# Mutational analysis of a minibinder against a HEPN domain-containing protein

The target was a HEPN domain-containing protein from Planctomycetota, possibly represented here by a single domain. The binding site was largely helical and rich in arginine. Target residues R81, R90 and R94 lay alongside the small side chains of T93, V97 and A100 and the acidic E74 and E101.

Target sequence: MPRSREARLYYQAAKQRFLDAELLLKYERTTGAVYLAGYTAECFLKALILASVAGRLRGDLLGEFRGVRGHSIEWLGAIYRRHVTTAIPREVTRHLVHLAEWSTDLRYETGTMRSRDADGFIRSVIAVAAWADGRM

Starting binder sequence: MPIEITIFRTRRGRRYVAEVRLLDGDRVVRSARGIIDEDELDKVLDLYLKRPAEEVRLIVRRASRAELAGSNLRELMRLIRELAAQ

Predicted complex (target, then binder):
Amino acid sequence: MPRSREARLYYQAAKQRFLDAELLLKYERTTGAVYLAGYTAECFLKALILASVAGRLRGDLLGEFRGVRGHSIEWLGAIYRRHVTTAIPREVTRHLVHLAEWSTDLRYETGTMRSRDADGFIRSVIAVAAWADGRM
Amino acid sequence: MPIEITIFRTRRGRRYVAEVRLLDGDRVVRSARGIIDEDELDKVLDLYLKRPAEEVRLIVRRASRAELAGSNLRELMRLIRELAAQ
């Protein structure tokens, strides 16, 4: 668990959203599960970035996270690379490419995602979360 | 010169389209696009990961029919090799 209070809040939110997503997946609510699992990845990335940077940068980063870009996994990956010297492993980057299509527009989606597609997305979330958690 | 890498994902395929653009300001100096497999995706991601963050941008989009047409894998891989040697 990260030491920074702000990072800890994102870390805890990420875990809670993943438990929510798992429950929805168990009941075949696949679109909702993927929607919430996307926030798991977003929040783990935010937590990792805040945990990895000097304290003097956290206020500015928190401000940027509150903008609409804060829901972009693509943008969060770019922010990580800008501020954190430890490289993202290639395998994790493949998962981030898979997750990059996730959007909060999914909250308006009326269709039911196929279980196979939801499972694949959530496996990528798990991979990113495991990498991020291991670094904190 | 900044590099812009776009990965176009297909809905069902294990194939990707990658486009690499070499930029001078707003002007595209050189670009190449190709349909790639997993091994070639690794080389594209290495180009991204080995450069400073301010010199390269990775963009991910959904493929359309236009992106699937006009593939030149040989030119794409040549461009990637040239940029990786810098």

In the 86-residue starting binder, helix 1 presented E38, D42 and D46 to the target's R90 and R94, with L45, Y48 and L49 packing alongside. Strands 1 and 4 reached the region around the target's V97. All mutations were made in the binder, and each trial was built on and compared with the current lead, initially the starting design. All structures and changes in binding were computed, and none has been tested experimentally.

## Trial 1: D42S+Y48K+A53V

D42S+Y48K+A53V gave a large predicted loss. In helix 1, D42 had formed a salt bridge with the target's R94 and Y48 had packed against its R81, as had loop residue A53. No reliable pose emerged. Removing an acid and adding a lysine probably suited this basic surface poorly, although the individual effects were not separated.

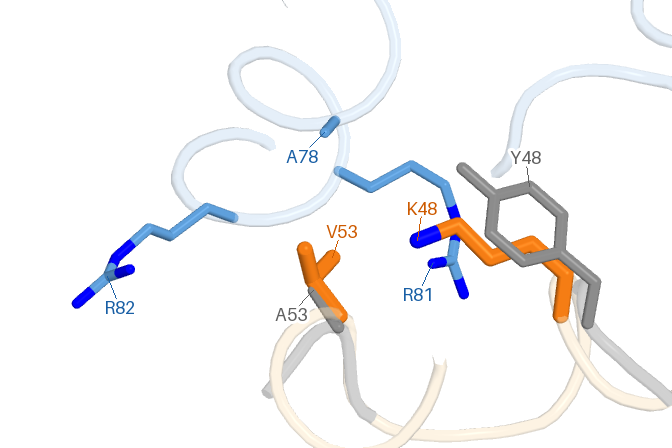
Y48K and A53V overlaid on the earlier pose near target A78, R81 and R82, with old side chains gray, new ones orange and target residues blue. In every panel, a dashed line is a polar contact in that particular model; some don't hold up in repeat predictions, and the text doesn't count them.

## Trial 2: L58F+I59L+R62P

The calculation strongly disfavored L58F+I59L+R62P, all in strand 4. F58 packed against the target's V97, but the binder's V60 stopped doing so. L59 remained marginal, and P62 lost the arginine's slight contact with target E101. Proline lacks an amide hydrogen and may have disturbed the strand.

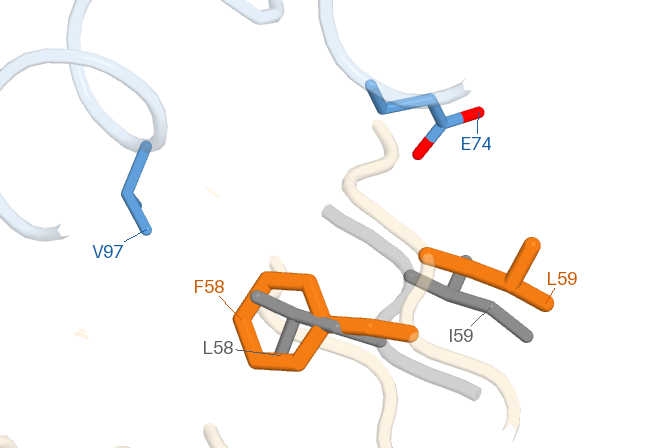
L58F and I59L near target E74 and V97.

## Trial 3: Y48F

Y48F alone produced a large predicted loss. The ring in helix 1 still packed against the target's R81, but the residue's backbone hydrogen bond to that arginine disappeared. Since only a side-chain hydroxyl had been removed, the effect was presumably indirect, perhaps through a shift of the helix.

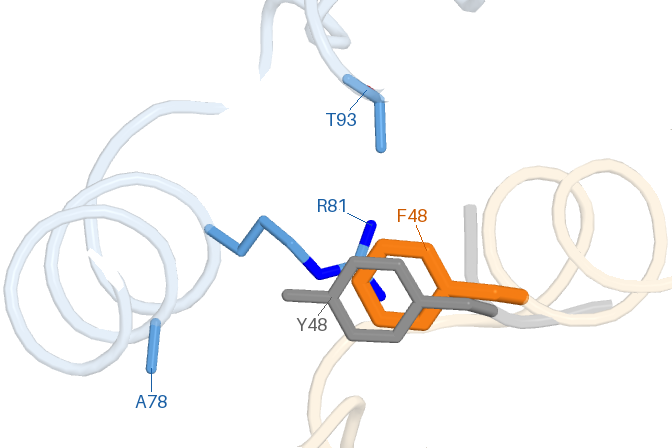
Y48F near target A78, R81 and T93.

## Trial 4: L49F

L49F was also heavily disfavored by the calculation. This helix 1 residue exchanged packing on the target's R90 for packing on A87 and I88 and a backbone hydrogen bond to R81. Binder L45 gained contact with target V97, but R9 lost it, D42 no longer packed on target R90, and E38 lost its backbone bond to target R94. The bulkier ring appeared to reseat the binder.

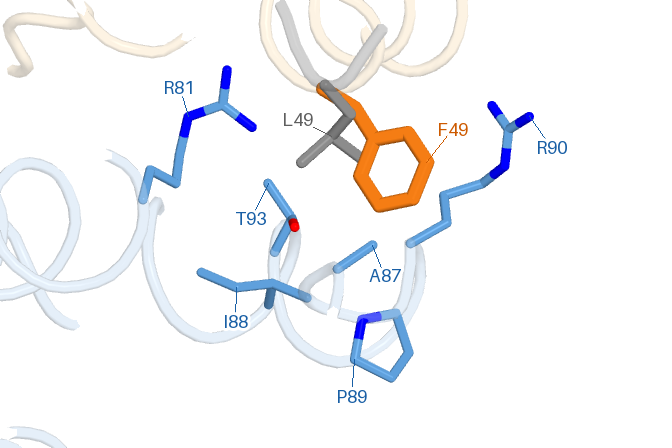
L49F near target R81, A87, I88, P89, R90 and T93.

## Trial 5: D24R+I59V+A66S

D24R+I59V+A66S left predicted binding essentially unchanged and was not retained. Positions 24 in strand 2 and 66 in helix 2 had no stable target contacts, and position 59 in strand 4 only grazed the target's E74 with either side chain. The binder's E38 lost its backbone bond to target R94 without evident cost.

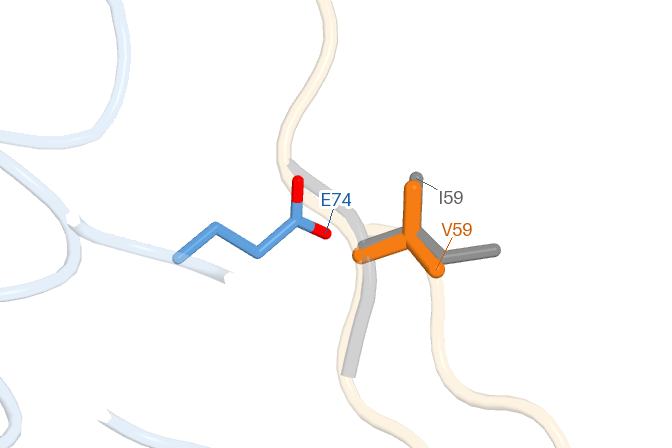
I59V beside target E74.

## Trial 6: R9K+R51Y+L58E

A large predicted loss followed R9K+R51Y+L58E, and the binder could not be placed with confidence. R9 in strand 1 had contacted the target's V97 and H98 and paired with E101, while the backbone of loop residue R51 had bonded to target R81. L58E put a charge in strand 4 near the target's acidic E74 and nonpolar V97, one plausible contributor.

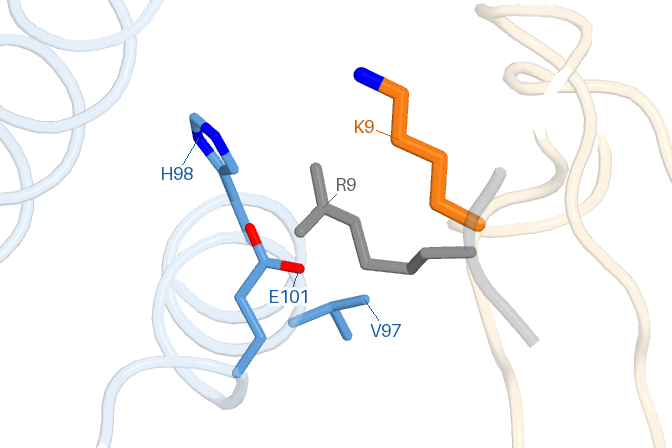
R9K overlaid on the earlier pose near target V97, H98 and E101.

## Trial 7: V60F

The calculation strongly disfavored V60F. Valine in strand 4 had fitted against the target's V97 and A100, whereas phenylalanine yielded no dependable pose. This suggested a close nonpolar fit with little room for a ring.

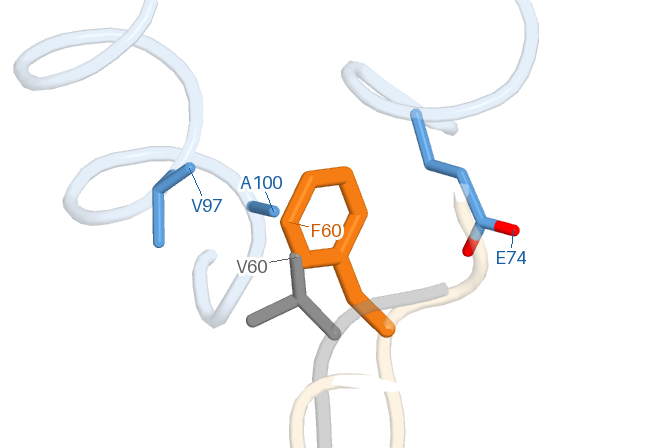
V60F near target E74, V97 and A100.

## Trial 8: I7L+E38M+L49K

I7L+E38M+L49K brought a large predicted loss, again without a credible pose. I7 in strand 1 had only brushed the target's V97. In helix 1, E38M removed the acid paired with target R94, and L49K placed a positive charge where leucine had packed on target R90. Both plausibly worsened the electrostatic match.

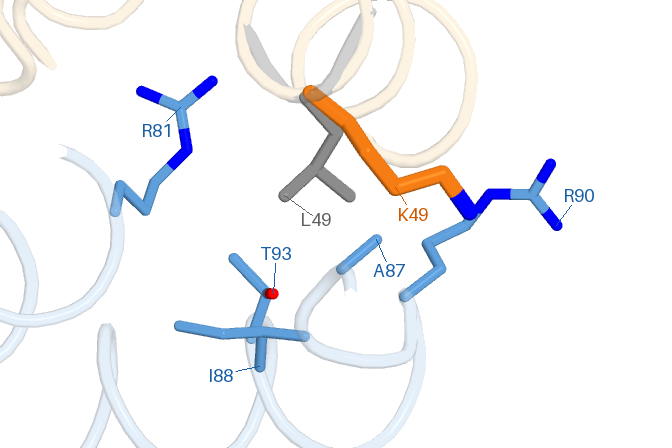
L49K overlaid on the earlier pose near target R81, A87, I88, R90 and T93.

## Trial 9: L49S+A53P+I59V

L49S+A53P+I59V gave a predicted loss, though a smaller one. Serine gave up the helix 1 packing on the target's R90 and scarcely reached R81 and I88. Loop residue P53 contacted target R82 as well as R81, V59 remained peripheral, and binder R12 approached the like-charged target R114. Together with L49F, this suggested that leucine was well sized for position 49, although serine was not tested alone.

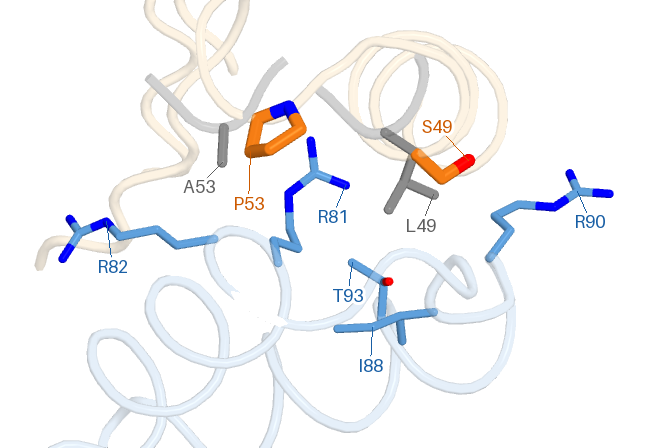
L49S and A53P near target R81, R82, I88, R90 and T93.

## Trial 10: A53Q

A53Q was strongly disfavored by the calculation. The longer loop side chain packed on the target's R82 in addition to R81, but binder E38 lost both its salt bridge and its backbone bond to target R94. Extra bulk here may have tilted the far end of helix 1 away from the target.

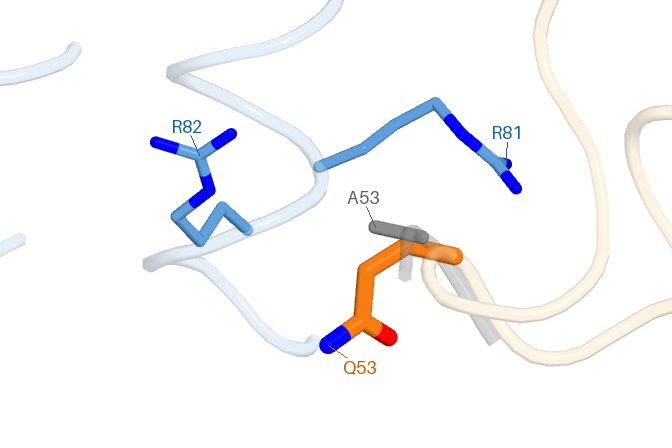
A53Q near target R81 and R82.

## Trial 11: R51Q

R51Q produced a predicted gain and became the current lead. The loop kept its backbone hydrogen bond to the target's R81, and binder I7 now packed on target V97, although binder R12 came close to target R114. Removing a positive charge near an arginine-rich surface may have eased repulsion while preserving a bond that did not require the side chain.

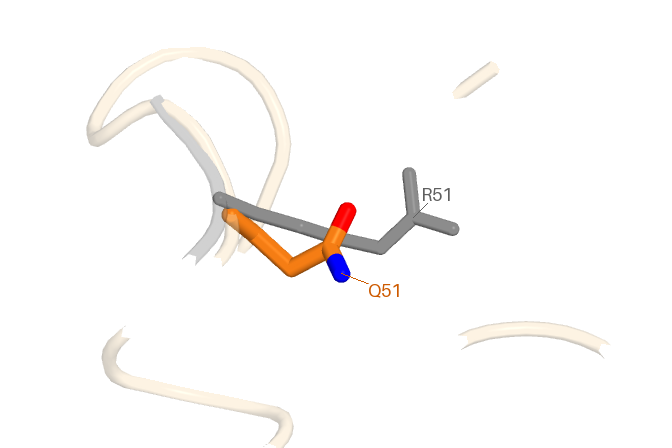
R51Q, with no target residue close enough to be drawn.

## Trial 12: D42E

D42E resulted in a predicted loss. In the current lead, this helix 1 aspartate formed salt bridges with both R90 and R94 of the target. Glutamate retained the packing and bridge with R90 but lost R94, suggesting that the shorter side chain held its carboxylate better between the two.

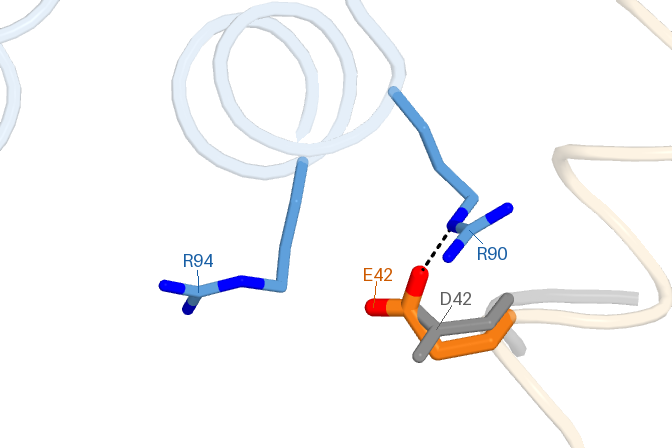
D42E near target R90 and R94.

## Trial 13: L41N+L45Q+R62E

The calculation weighed heavily against L41N+L45Q+R62E and found no reliable pose. In helix 1, L45 had packed on the target's R90, T93 and R94, with L41 at the edge of R94. Polar amides probably replaced this nonpolar surface poorly, and R62E in strand 4 added an acid near the target's E101.

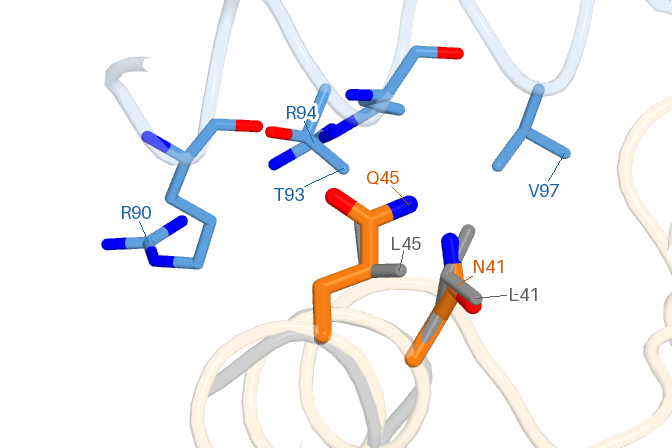
L45Q and L41N overlaid on the earlier pose near target R90, T93, R94 and V97.

## Trial 14: Y48M+L58H+I59V

Y48M+L58H+I59V led to a large predicted loss and an uncertain pose. Methionine replaced the helix 1 ring that lay against the target's R81 and T93, while both strand 4 positions had been marginal contacts. The earlier sensitivity of Y48 made it a likely, but unproven, contributor.

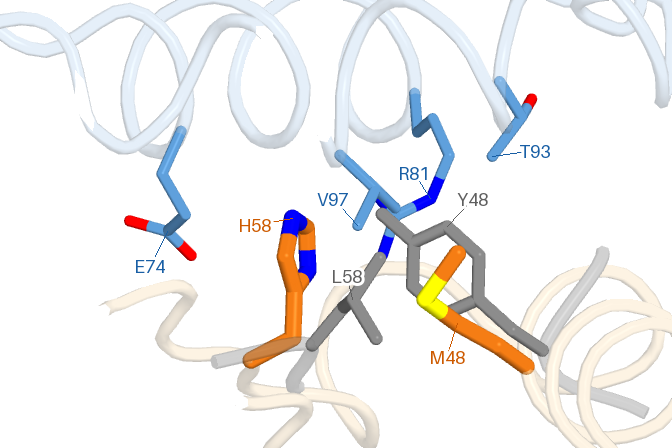
L58H and Y48M near target E74, R81, T93 and V97.

## Trial 15: E38R+L45A+R62D

E38R+L45A+R62D was strongly disfavored, with no confidently modelled complex. In helix 1, E38R reversed the charge facing the target's R94, and L45A removed most of a central packing side chain. R62D placed another acid in strand 4 near target E101. Any of these could have contributed.

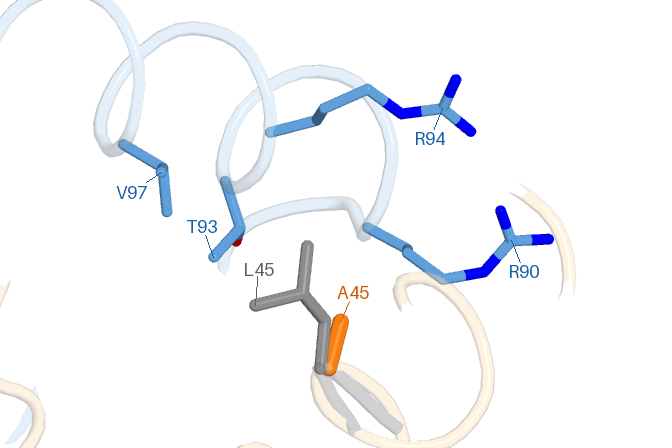
L45A overlaid on the earlier pose near target R90, T93, R94 and V97.

## Trial 16: R11N+D42F+L58G

For R11N+D42F+L58G the predicted loss was again large, and the pose unresolved. Loop residue R11 had only grazed the target's D117. D42F removed the helix 1 carboxylate shared by target R90 and R94, and glycine at position 58 may have loosened strand 4.

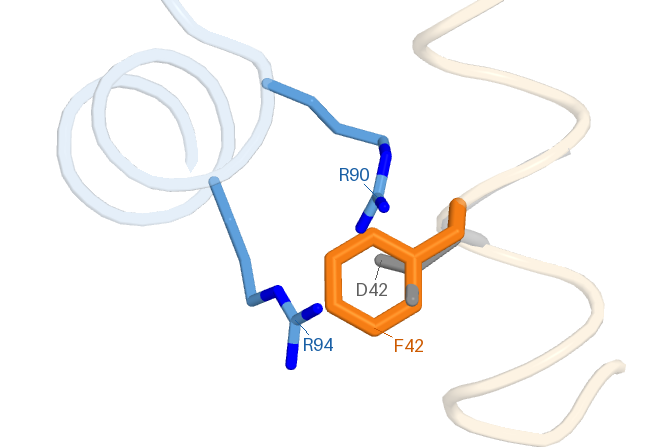
D42F overlaid on the earlier pose near target R90 and R94.

## Trial 17: R9I+L41F+I59R

The calculation favored R9I+L41F+I59R, which joined R51Q in the current lead. In strand 1, I9 kept only packing on the target's E101, giving up the arginine's salt bridge and its contacts with V97 and H98. In helix 1, F41 packed on target R94 and V97, where leucine had hardly reached R94. R59 in strand 4 remained marginal to target E74, and binder R12 no longer lay close to target R114. Added nonpolar packing and reduced repulsion may have outweighed the lost polar bonds, but no mutation was isolated.

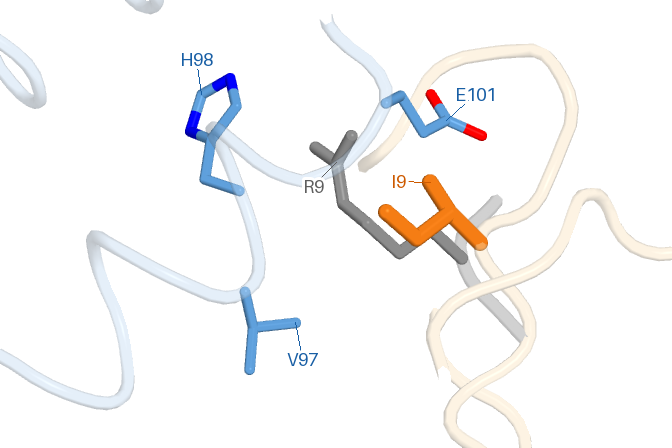
R9I near target V97, H98 and E101.

## Trial 18: T10L

T10L was about neutral in the calculation and was not carried forward. Neither side chain at this loop position made a stable contact with the target.

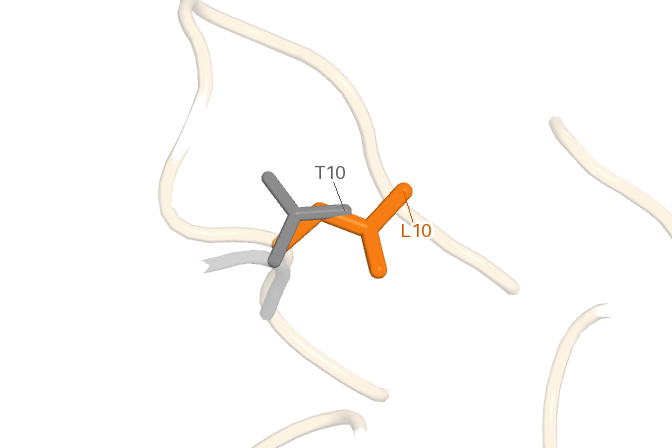
T10L, with no target residue near enough to be drawn.

## Trial 19: I7W+E38W+A53Y

I7W+E38W+A53Y caused a large predicted loss, leaving no trustworthy pose. Large rings replaced I7 in strand 1, which packed on the target's V97, and loop residue A53, which packed on its R81. Helix 1 also lost the acid paired with target R94. Crowding and the missing salt bridge were both plausible causes.

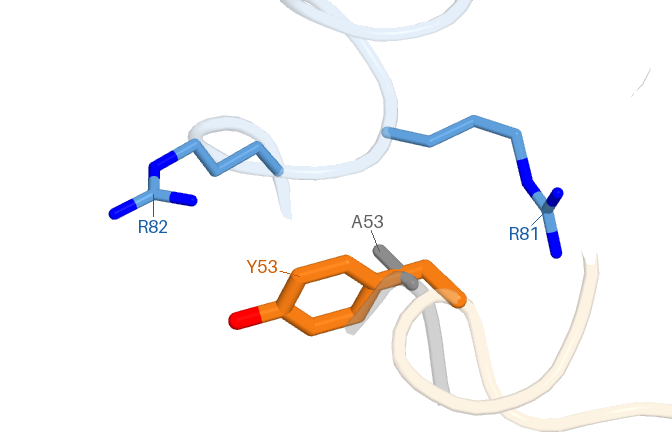
A53Y near target R81 and R82.

## What the target wants from a binder

The best design carried R9I+L41F+R51Q+I59R. It showed a large predicted gain over the start and a confidently modelled interface, although binder R14 lay close to the like-charged target R116.

Final binder sequence: MPIEITIFITRRGRRYVAEVRLLDGDRVVRSARGIIDEDEFDKVLDLYLKQPAEEVRLRVRRASRAELAGSNLRELMRLIRELAAQ

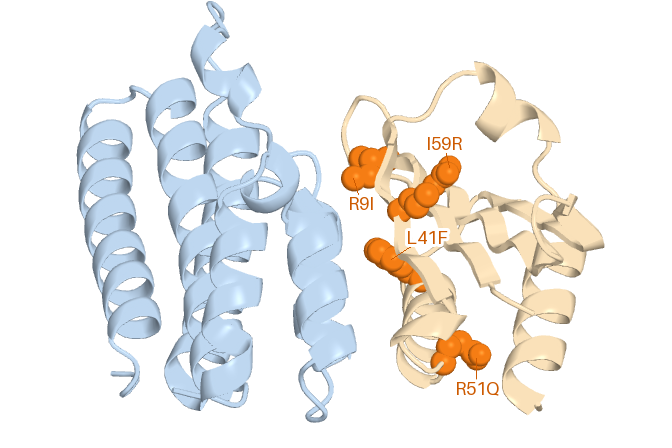
The final complex, with the target pale blue, the binder pale orange and side chains that differ from the start as orange spheres.

The predictions favored a helix 1 that met the target's R90 and R94 with both charge and packing. The acids E38, D42 and D46 supplied salt bridges, with aspartate preferred over glutamate at position 42. F41, L45 and L49 provided nonpolar contact with that face, which included target T93. Near the target's R81, the calculation favored tyrosine at binder position 48, neutral glutamine at 51 and a small alanine at 53.

The target's V97 and A100 were best matched in the models by compact nonpolar side chains, with binder V60 against both and I7 against V97. At the margins, binder R61 and R62 paired with target E74 and E101, respectively, while I9 packed on E101.

The predictions argued against extra bulk at binder positions 49, 53 and 60 and against removing the hydroxyl of Y48. Combined mutations also suggested avoiding the loss of the helix 1 acids, polar or truncated replacements for L45, and added positive charge facing the target's arginines. A new local contact was often disfavored when it came at the expense of established contacts elsewhere.